Designing a nanobody against a CarD family transcriptional regulator

How does a small binder grip a surface that is both oily and charged? This site on a CarD family transcriptional regulator mixes leucine, isoleucine and valine side chains with lysine, arginine and aspartate. A binder has to cover the nonpolar parts while leaving the charges access to water or a polar partner. All structures and outcomes here are computed, and none has been tested experimentally.

Target sequence: MSKAKKPDFRPNEFVVYPAHGVGQIVRIEKQEIAGLELELFVISFEKDKMTLRVPTDKAVVVGMRPLSSPDVVSKAMATLKGKARVKKAMWSRRAQEYEQKINSGDLIAIAEVVRDLHRADDQREQSYSERQLYEQALERLTREIGAISGEDEASAQAQIDSVLTSRKPAAA

Starting nanobody: EVQLVESGGGQVETGGSLRLSCQASGSTLSVFLWAWFRQRPGKEREFVATIDANKGKITYGSSVKGRFTISRDNAKSTVYLQMNSLKPEDTAVYYCYALDAEDESWGQGTQVTVSS

The predicted pose of the binder on its target:
Amino acid sequence: MSKAKKPDFRPNEFVVYPAHGVGQIVRIEKQEIAGLELELFVISFEKDKMTLRVPTDKAVVVGMRPLSSPDVVSKAMATLKGKARVKKAMWSRRAQEYEQKINSGDLIAIAEVVRDLHRADDQREQSYSERQLYEQALERLTREIGAISGEDEASAQAQIDSVLTSRKPAAA
Amino acid sequence: EVQLVESGGGQVETGGSLRLSCQASGSTLSVFLWAWFRQRPGKEREFVATIDANKGKITYGSSVKGRFTISRDNAKSTVYLQMNSLKPEDTAVYYCYALDAEDESWGQGTQVTVSS
């Protein structure tokens, strides 16, 4: 899809909310809040045990989007196959960039974090903070791939792991 | 999460004016709307004014329309309530309010007392 399309979010649809990842619209409510009658998407994030209420006219502005197209998924998987690209900047700056990518809601950006932070089992240890960012990025990628395919997270995880373990290690 | 701290309350004579301020901190960019509520003695908390964070649409309660003005200074993360032509019926604790996707946030309140 080369042209932007107006999103038409519906009950029971899975969506991506940038800071929280994949959620499901469980219903649309009308409420009076602070003197305004608002129409709200009620979005459940079951794994996080969290619910958001987002005004229907604010969904796009806050960055909410449908699940990625097959084309975007293919690009994300191709990104995972690529060579890790670890910048020489200080960890604190790199971590900030990784967090921005993870919370962007951009599947390609999230795949880049997974690619760049992945360590094979026989490689050097990751620091606690590095592992936390890797696991966050991996969880975001895994949950979206699983939601798109309709498979459980374990199956999506295995697919991603297969891609990561089949690539050549990054140069030291 | 948003933290809200009100100030500017006090005692004023009928016909007078006060300006309330609400200093916001935390995740203020995620807020959908800002509002003021009040709780008069023996009454339930009631709506006073709201301002939409995105488009700036403003709504007032009927009892304060024409006398109160809500405004926002984005640079200072502050929401104001200018209260003119005050009446004894405006005596209340005034609360700042913010709504985002996760929750609603309330300030601790500031007392406004309008004497005869």
């Amino acid at each position: 899809m080369s042209k932007a399309k107006k999103p038409d979010f519906r009950p029971n649809e899975f969506v991506v909310y940038p800071a929280h990842g994949v959620g499901q619209i469980v219903r649309i409510e009308k409420q009076e809040i602070a003197g305004l009658e608002l129409e709200l998407f009620v979005i459940s994030f079951e794994k996080d045990k969290m619910t958001l209420r987002v005004p229907t006219d604010k969904a796009v502005v806050v960055g909410m989007r449908p699940l990625s197209s097959p084309d975007v998924v293919s690009k994300a998987m191709a990104t995972l196959k690529g060579k890790a690209r670890v910048k020489k900047a200080m960890w604190s700056r790199r971590a900030q960039e990784y967090e921005q990518k993870i919370n962007s809601g951009d599947l390609i950006a999230i795949a880049e974090v997974v690619r760049d932070l992945h360590r094979a089992d026989d490689q050097r240890e990751q620091s606690y903070s590095e592992r936390q960012l890797y696991e966050q990025a991996l969880e975001r990628l895994t949950r979206e791939i699983g939601a798109i395919s309709g498979e459980d997270e374990a199956s999506a995880q295995a697919q991603i792991d297969s891609v990561l373990t089949s690539r050549k290690p990054a140069a030291a | 999460e948003v933290q809200l701290v009100e100030s500017g309350g006090g005692q004023v004579e009928t016909g007078g004016s006060l300006r309330l301020s609400c200093q916001a901190s935390g995740s203020t960019l995620s807020v959908f709307l800002w509002a003021w509520f009040r709780q008069r003695p023996g009454k339930e908390r009631e709506f006073v004014a709201t301002i939409d964070a995105n488009k700036g649409k403003i709504t007032y309660g009927s009892s304060v329309k024409g006398r109160f003005t809500i405004s926002r200074d984005n640079a200072k993360s502050t929401v104001y309530l200018q209260m003119n032509s005050l009446k004894p019926e405006d005596t209340a604790v005034y609360y700042c309010y913010a709504l985002d996707a996760e929750d609603e946030s309330w300030g601790q309140g500031t007392q406004v007392t309008v004497s005869s």

Residues are numbered sequentially along each chain, with no antibody numbering scheme. At the start, the binder's Phe32 in CDR1 lies against the target's Val54, Pro55, Lys58 and Val62. Framework residues Phe37 and Phe47 meet the target loop at Ala34, while CDR2 and CDR3 add polar and nonpolar contacts. Each mutant is compared with the parent, meaning the best design so far.

Is D52G+T59I predicted to be worse at binding than the parent?

Result: Yes, it is worse. In the parent's CDR2, Asp52 forms a salt bridge with the target's Lys58, and Thr59 grazes the target's Gly35 and Leu36. The mutant has no reliable pose. Glycine cannot make the salt bridge, a plausible cost, but the two changes cannot be separated.

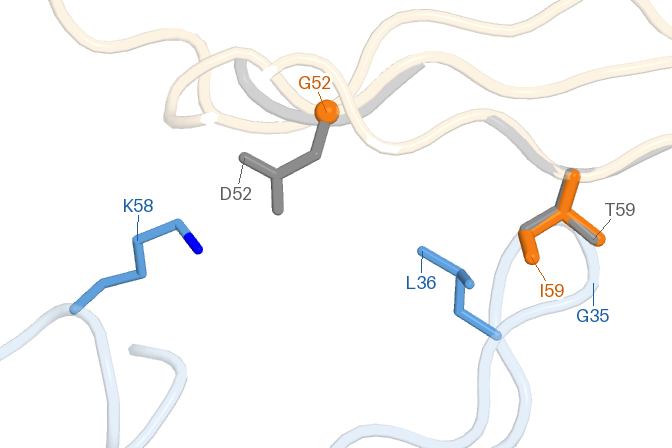
D52G+T59I is overlaid on the parent's pose near the target's Gly35, Leu36 and Lys58, with old side chains gray, new ones orange and target residues blue. Dashes in these pictures mark polar contacts in a single prediction; the discussion ignores those that don't recur across predictions.

Is L33A+E102D expected to bind less or more avidly?

Result: Less avidly. The binder's Leu33 in CDR1 brushes the target's Ala34 and Leu36. Glu102 in CDR3 hydrogen bonds to the target's His20 and rests on its Leu52. Both replacements are shorter, but the mutant's placement is too uncertain to show which matters.

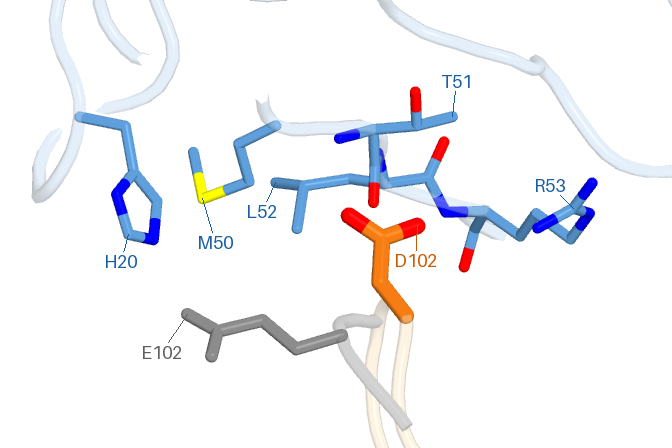
E102D is overlaid on the parent's pose beside the target's His20, Leu52 and Arg53.

Is D52N+Y97W modelled as a poorer binder?

Result: Yes, a poorer binder. Asparagine keeps the shape of the binder's Asp52 but lacks the charge that pairs with the target's Lys58. Tryptophan enlarges CDR3's Tyr97, which lies on the target's Ala34. No dependable pose emerges, and either lost charge or added bulk could be responsible.

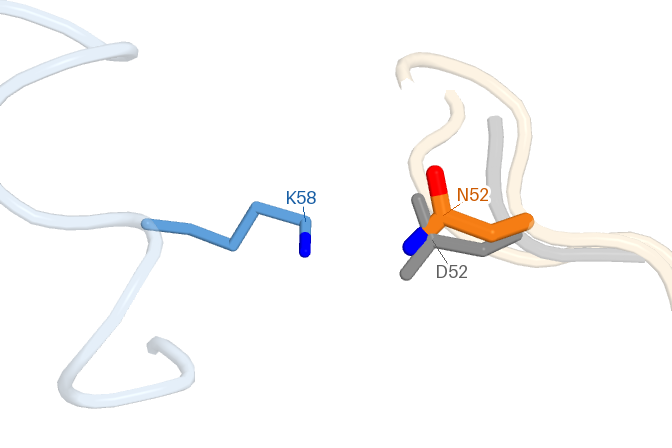
D52N is overlaid on the parent's pose next to the target's Lys58.

Is T59L+A101D predicted to enhance affinity, reduce it or leave it unchanged?

Result: It reduces predicted affinity. Ala101 in CDR3 sits against the target's Leu52 and makes a backbone-to-backbone hydrogen bond with its Arg53. Aspartate may be unwelcome beside that leucine, although the change at the binder's lightly engaged Thr59 could also contribute. The mutant cannot be placed with confidence.

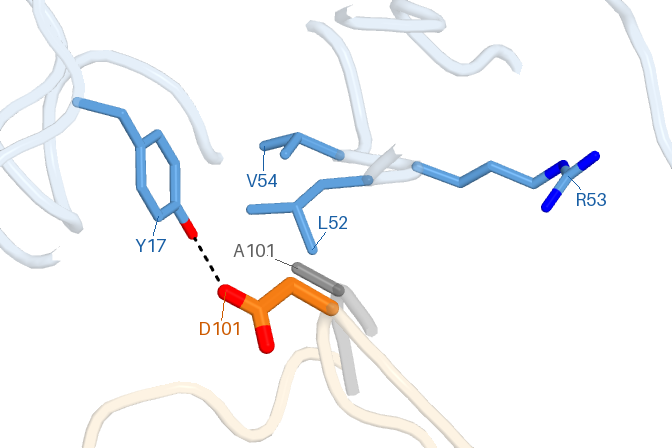
A101D is shown with the target's Tyr17, Leu52, Arg53 and Val54.

What is the computed verdict on A101G?

Result: Detrimental. This lone change removes the methyl group that meets the target's Leu52, and the pose becomes uncertain. Glycine can still make backbone hydrogen bonds, so lost packing or a floppier loop is the likelier cause.

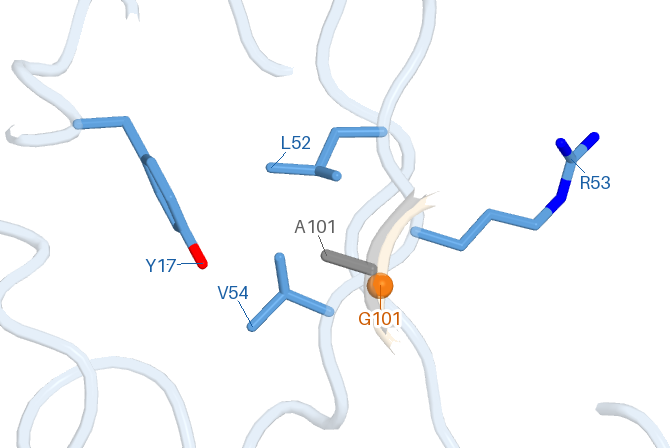
A101G is shown with the target's Tyr17, Leu52, Arg53 and Val54.

Is predicted binding preserved in Y97T?

Result: No, it is reduced. The binder's Tyr97 ring lies against the target's Ala34, and the threonine mutant finds no convincing pose. A short, branched side chain probably cannot cover the same surface.

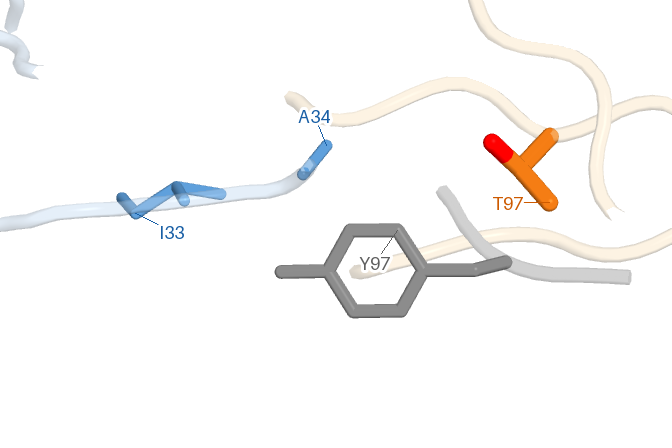
Y97T is shown near the target's Ile33 and Ala34.

Is K55Y+E102S expected to be worse at binding?

Result: No, it is far better. Lys55 in CDR2 has no consistent contact, whereas tyrosine there packs against the target's Val61. Ser102 gives up glutamate's hydrogen bond to the target's His20 and only skims its Leu52. Elsewhere, the binder's Phe37 gains the target's Ile33 and Leu36, and its Arg45 reaches the target's Ala34. The binder's Asn54 stops packing on the target's Lys58, and its Leu99 leaves the target's Ile33.

Covering a valine and removing a positive charge near the target's Lys58 could both help, but neither change is tested alone. This mutant becomes the parent.

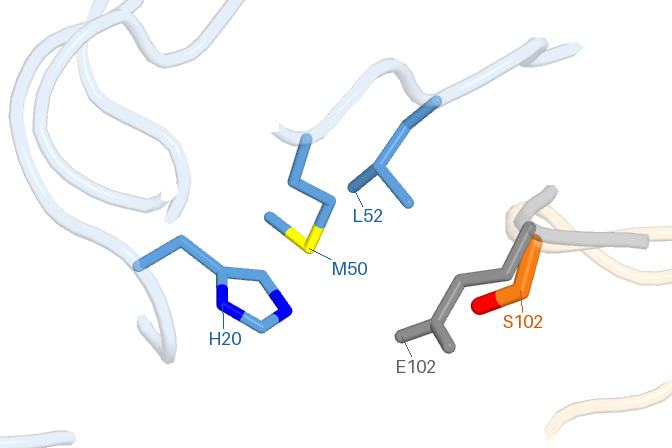
E102S is shown with the target's His20, Met50 and Leu52.

Does F32I+Y97F bind less or more avidly in the model?

Result: Far less avidly. Isoleucine replaces the Phe32 ring that spans the target's Val54, Pro55, Lys58 and Val62. Phenylalanine removes the hydroxyl from the binder's Tyr97, which in this parent lies on the target's Ile33. No trustworthy pose remains. Losing the ring at position 32 is the more drastic change, though both may count.

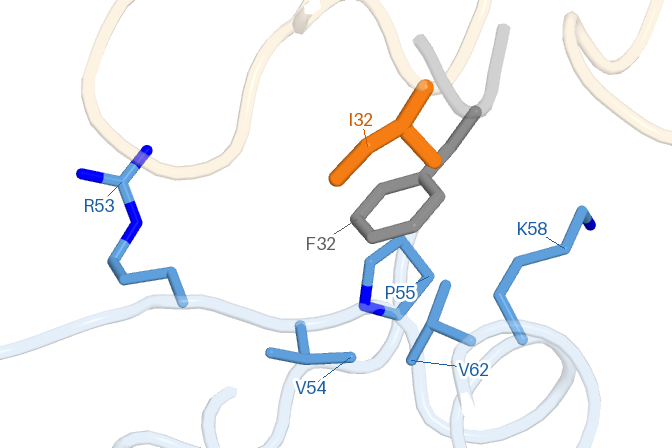
F32I is shown among the target's Val54, Pro55, Lys58 and Val62.

Is Y97R+D100H predicted to be a poorer binder?

Result: Yes, a much poorer one. Arginine puts a charge where the binder's Tyr97 meets the target's nonpolar Ile33, which may be a mismatch. Histidine replaces CDR3's Asp100, which only grazes the target's Arg53. Without a settled pose, the loss cannot be assigned to either.

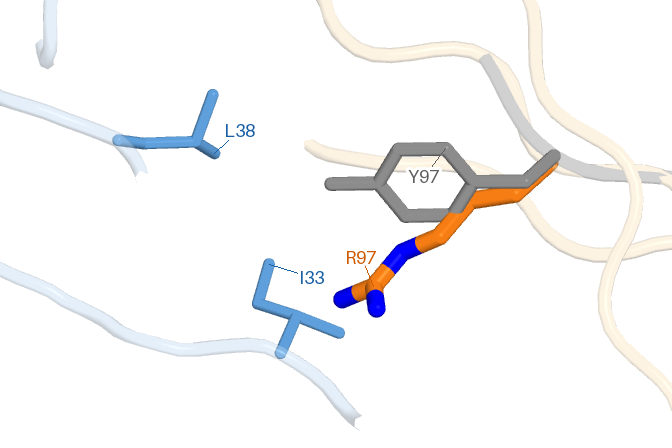
Y97R is overlaid on the parent's pose near the target's Ile33 and Leu38.

How does L33W rate: predicted to enhance affinity, reduce it or be neutral?

Result: It greatly reduces predicted affinity. The binder's Leu33 lightly touches the target's Leu36 and Leu38. Tryptophan packs against that Leu38, while the binder's Arg45 loses the target's Ala34. These contacts hardly explain so large a drop; perhaps the bulky ring disturbs its neighbours.

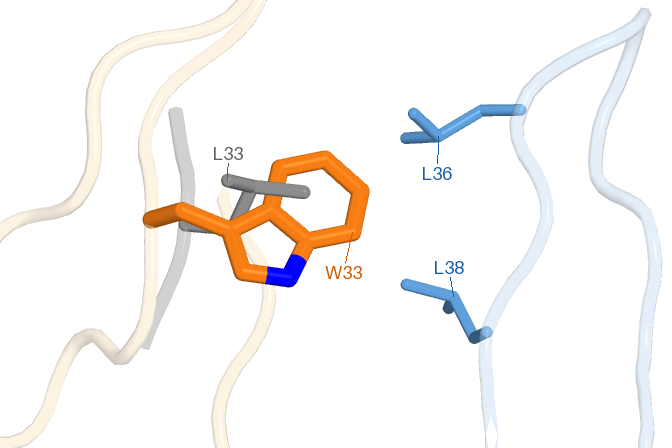
L33W is shown beside the target's Leu36 and Leu38.

What does the model make of D100N?

Result: It is about neutral. Like aspartate, asparagine makes only glancing contact with the target's Arg53, so the charge seems dispensable. The binder's Phe32 gains a backbone hydrogen bond to the target's Lys58, to no clear benefit. The parent stays.

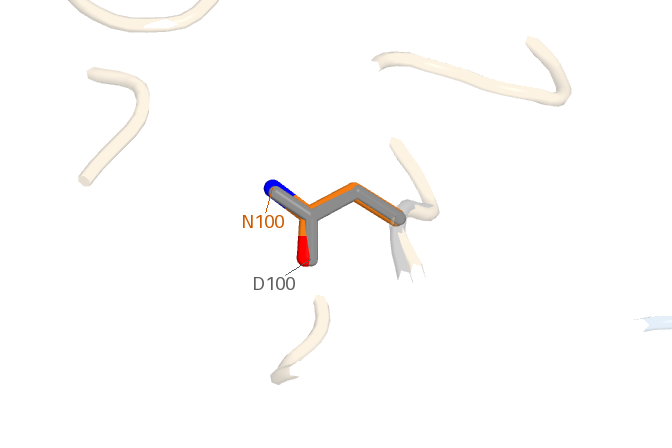
D100N is shown with no target residue close enough to draw.

Is binding expected to be preserved in D52E+Y55D?

Result: No, it is reduced. The binder's Glu52 keeps the salt bridge to the target's Lys58 and packs against it, but comes close to the target's negative Asp57. The binder's Asp55 also pairs with that lysine, giving up tyrosine's contact with the target's Val61. Charge repulsion and lost packing plausibly outweigh the added salt bridge.

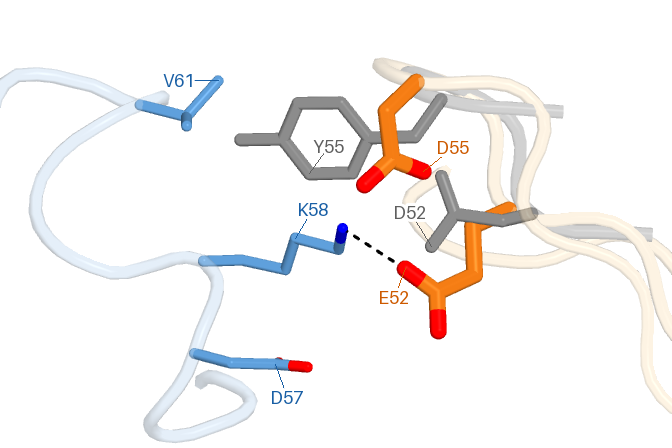
D52E+Y55D is shown with the target's Asp57, Lys58 and Val61.

Is N54Y worse at binding, as modelled?

Result: No, it is roughly equivalent. In this parent, CDR2's Asn54 hydrogen bonds to the target's Lys58 and touches its Val61. Tyrosine trades that bond for packing on the target's Lys58, Val61 and Val62. The binder's Tyr55 gains a hydrogen bond to the backbone of the target's Asp57, while its Arg45 loses the target's Ala34. Gains and losses appear to cancel, and the parent stays.

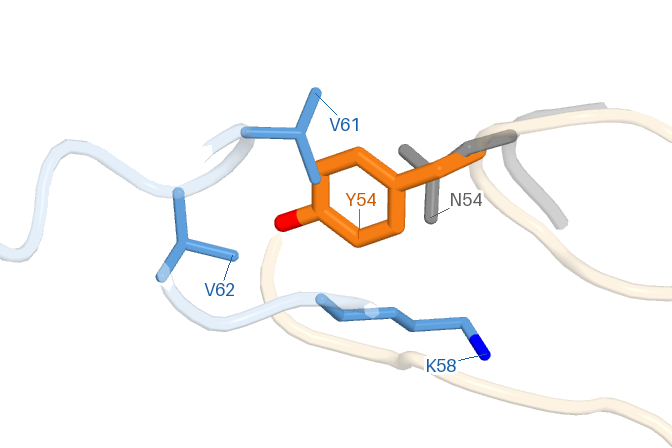
N54Y is shown with the target's Lys58, Val61 and Val62.

Would F32L be predicted to bind less or more avidly?

Result: Far less avidly. Leucine alone replaces the ring lying across the target's Val54, Pro55, Lys58 and Val62, and the model no longer settles on a pose. Together with the isoleucine mutant, this suggests that the patch needs a broad, flat side chain, and that being nonpolar is not enough.

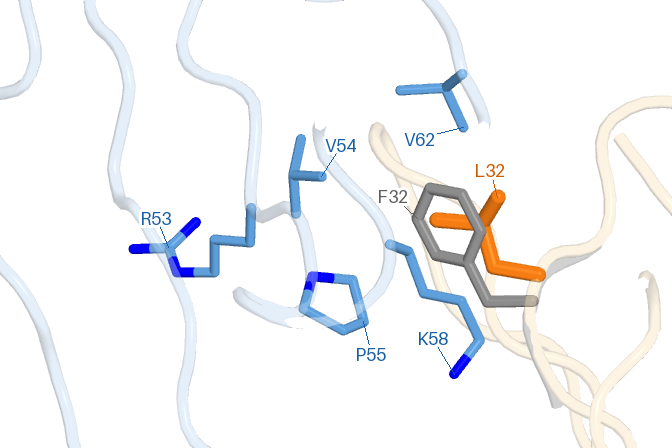
F32L is shown among the target's Val54, Pro55, Lys58 and Val62.

Is A53Y+S102T expected to be a poorer binder?

Result: Yes, far poorer. CDR2's Ala53 has no regular target contact, and CDR3's Ser102 only brushes the target's Leu52. Both replacements add bulk, and the pose becomes unreliable. Crowding is possible, but the parent's contacts do not explain the loss.

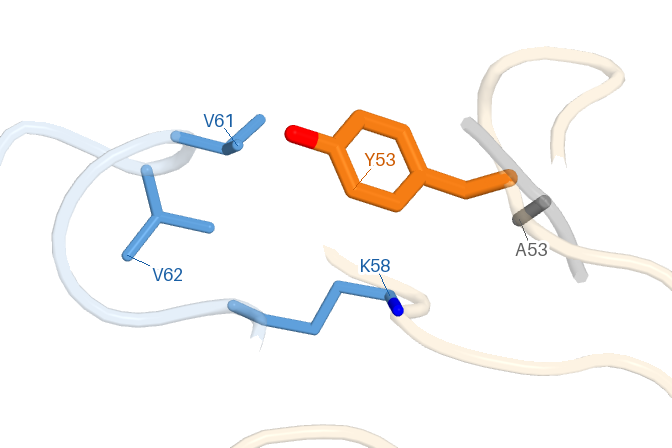
A53Y is shown near the target's Lys58, Val61 and Val62.

Should A53L+N54I be classed as enhancing, reducing or neutral for computed affinity?

Result: Strongly reducing, by prediction. Isoleucine cannot make the hydrogen bond from the binder's Asn54 to the target's Lys58, but tyrosine loses it without harm. Enlarging the binder's Ala53, or placing a branched residue next to it, may instead distort CDR2. With no reliable pose, that remains a guess.

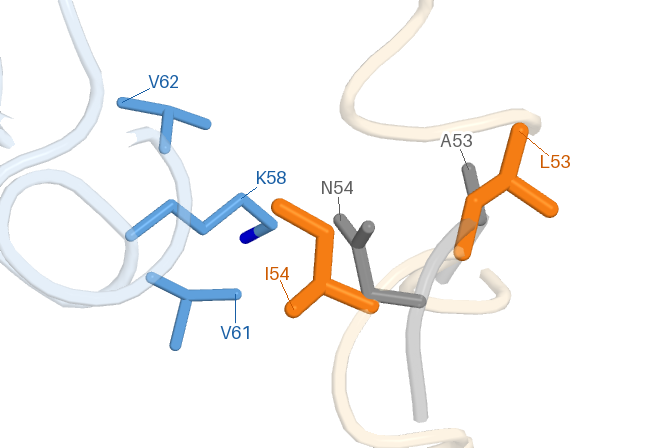
A53L+N54I is shown near the target's Lys58, Val61 and Val62.

What is the predicted verdict on L99F?

Result: Beneficial. Leu99 in CDR3 only skims the target's Leu38 and Pro55, whereas phenylalanine packs against its Ile33, Leu38, Leu40 and Pro55. The larger ring appears to fill a nonpolar hollow.

Other contacts shift too. The binder's Phe32 gains a backbone hydrogen bond to the target's Lys58, and its Leu33 and Phe47 settle on the target's Leu36 and Ala34, respectively. The binder's Phe37 loses the target's Ile33 and Leu36, and its Arg45 loses the target's Ala34. This mutant becomes the parent.

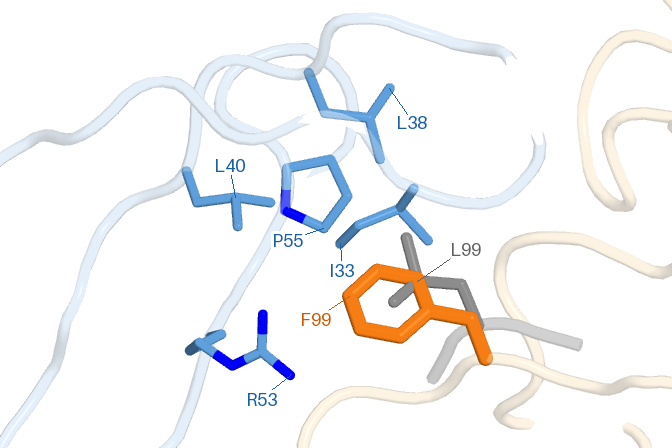
L99F is shown among the target's Ile33, Leu38, Leu40 and Pro55.

Is modelled binding preserved in S30D+D100S?

Result: Preserved and improved. Position 30 in CDR1 makes no lasting target contact as either residue, and Ser100 grazes the target's Arg53 just as aspartate does. The binder's Thr50 gains packing on the target's Ala34. The changed residues' contacts do not explain the gain, so an indirect effect on the loops is possible. Both changes are kept.

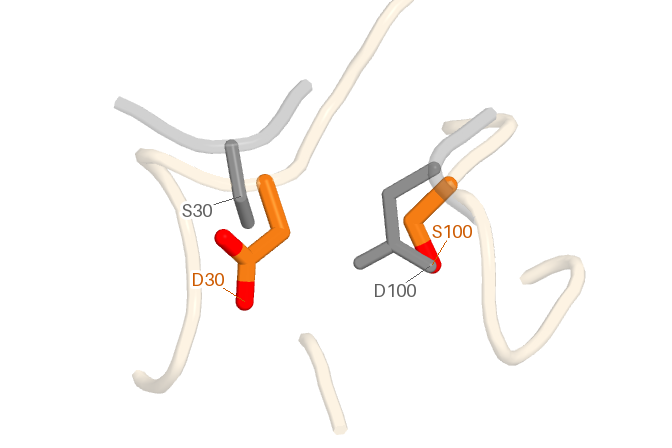
S30D+D100S is shown with no target residue close enough to draw.

That mutant is the best overall. It carries S30D+K55Y+L99F+D100S+E102S, has a confidently modelled interface and is predicted to bind far better than the starting nanobody.

Final sequence: EVQLVESGGGQVETGGSLRLSCQASGSTLDVFLWAWFRQRPGKEREFVATIDANYGKITYGSSVKGRFTISRDNAKSTVYLQMNSLKPEDTAVYYCYAFSASDESWGQGTQVTVSS

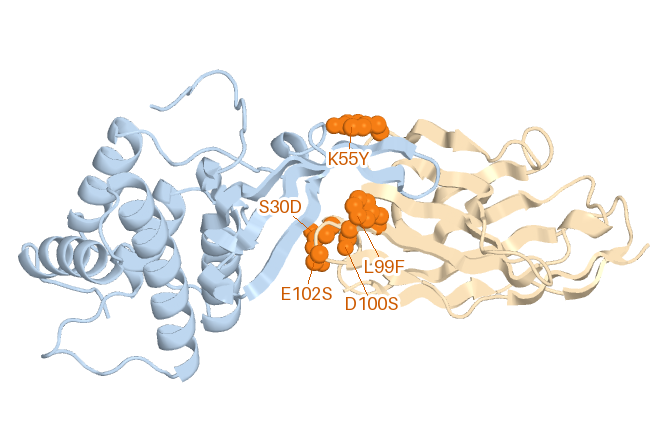
The final complex has the target in pale blue, the binder in pale orange and the side chains that differ from the start as orange spheres.

What does this target want from a binder? The predictions favor aromatic rings on its nonpolar patches: the binder's Phe32 over the target's Val54, Pro55 and Val62, and its Phe99 among the target's Ile33, Leu38, Leu40 and Pro55. They also favor the binder's Tyr55 on the target's Val61, and its Tyr97 on the target's Ile33 and Ala34. Framework Phe37 and Phe47 help cover that alanine's loop.

Polar partners complete the modelled interface. The binder's Asp52 and Asn54 engage the target's Lys58, and its Glu104 forms a salt bridge with the target's Arg53. The binder's small Ala101 packs on the target's Leu52 while bonding to the Arg53 backbone. Binder position 54 also accepts tyrosine, and position 100 accepts small neutral polar residues.

The predictions argue against leucine at binder position 32, tryptophan at 33, threonine at 97 and glycine at 101. From paired changes, and so less certainly, they also discourage bulk at binder position 53, removing the charge at 52, and crowding acidic side chains near the target's Asp57.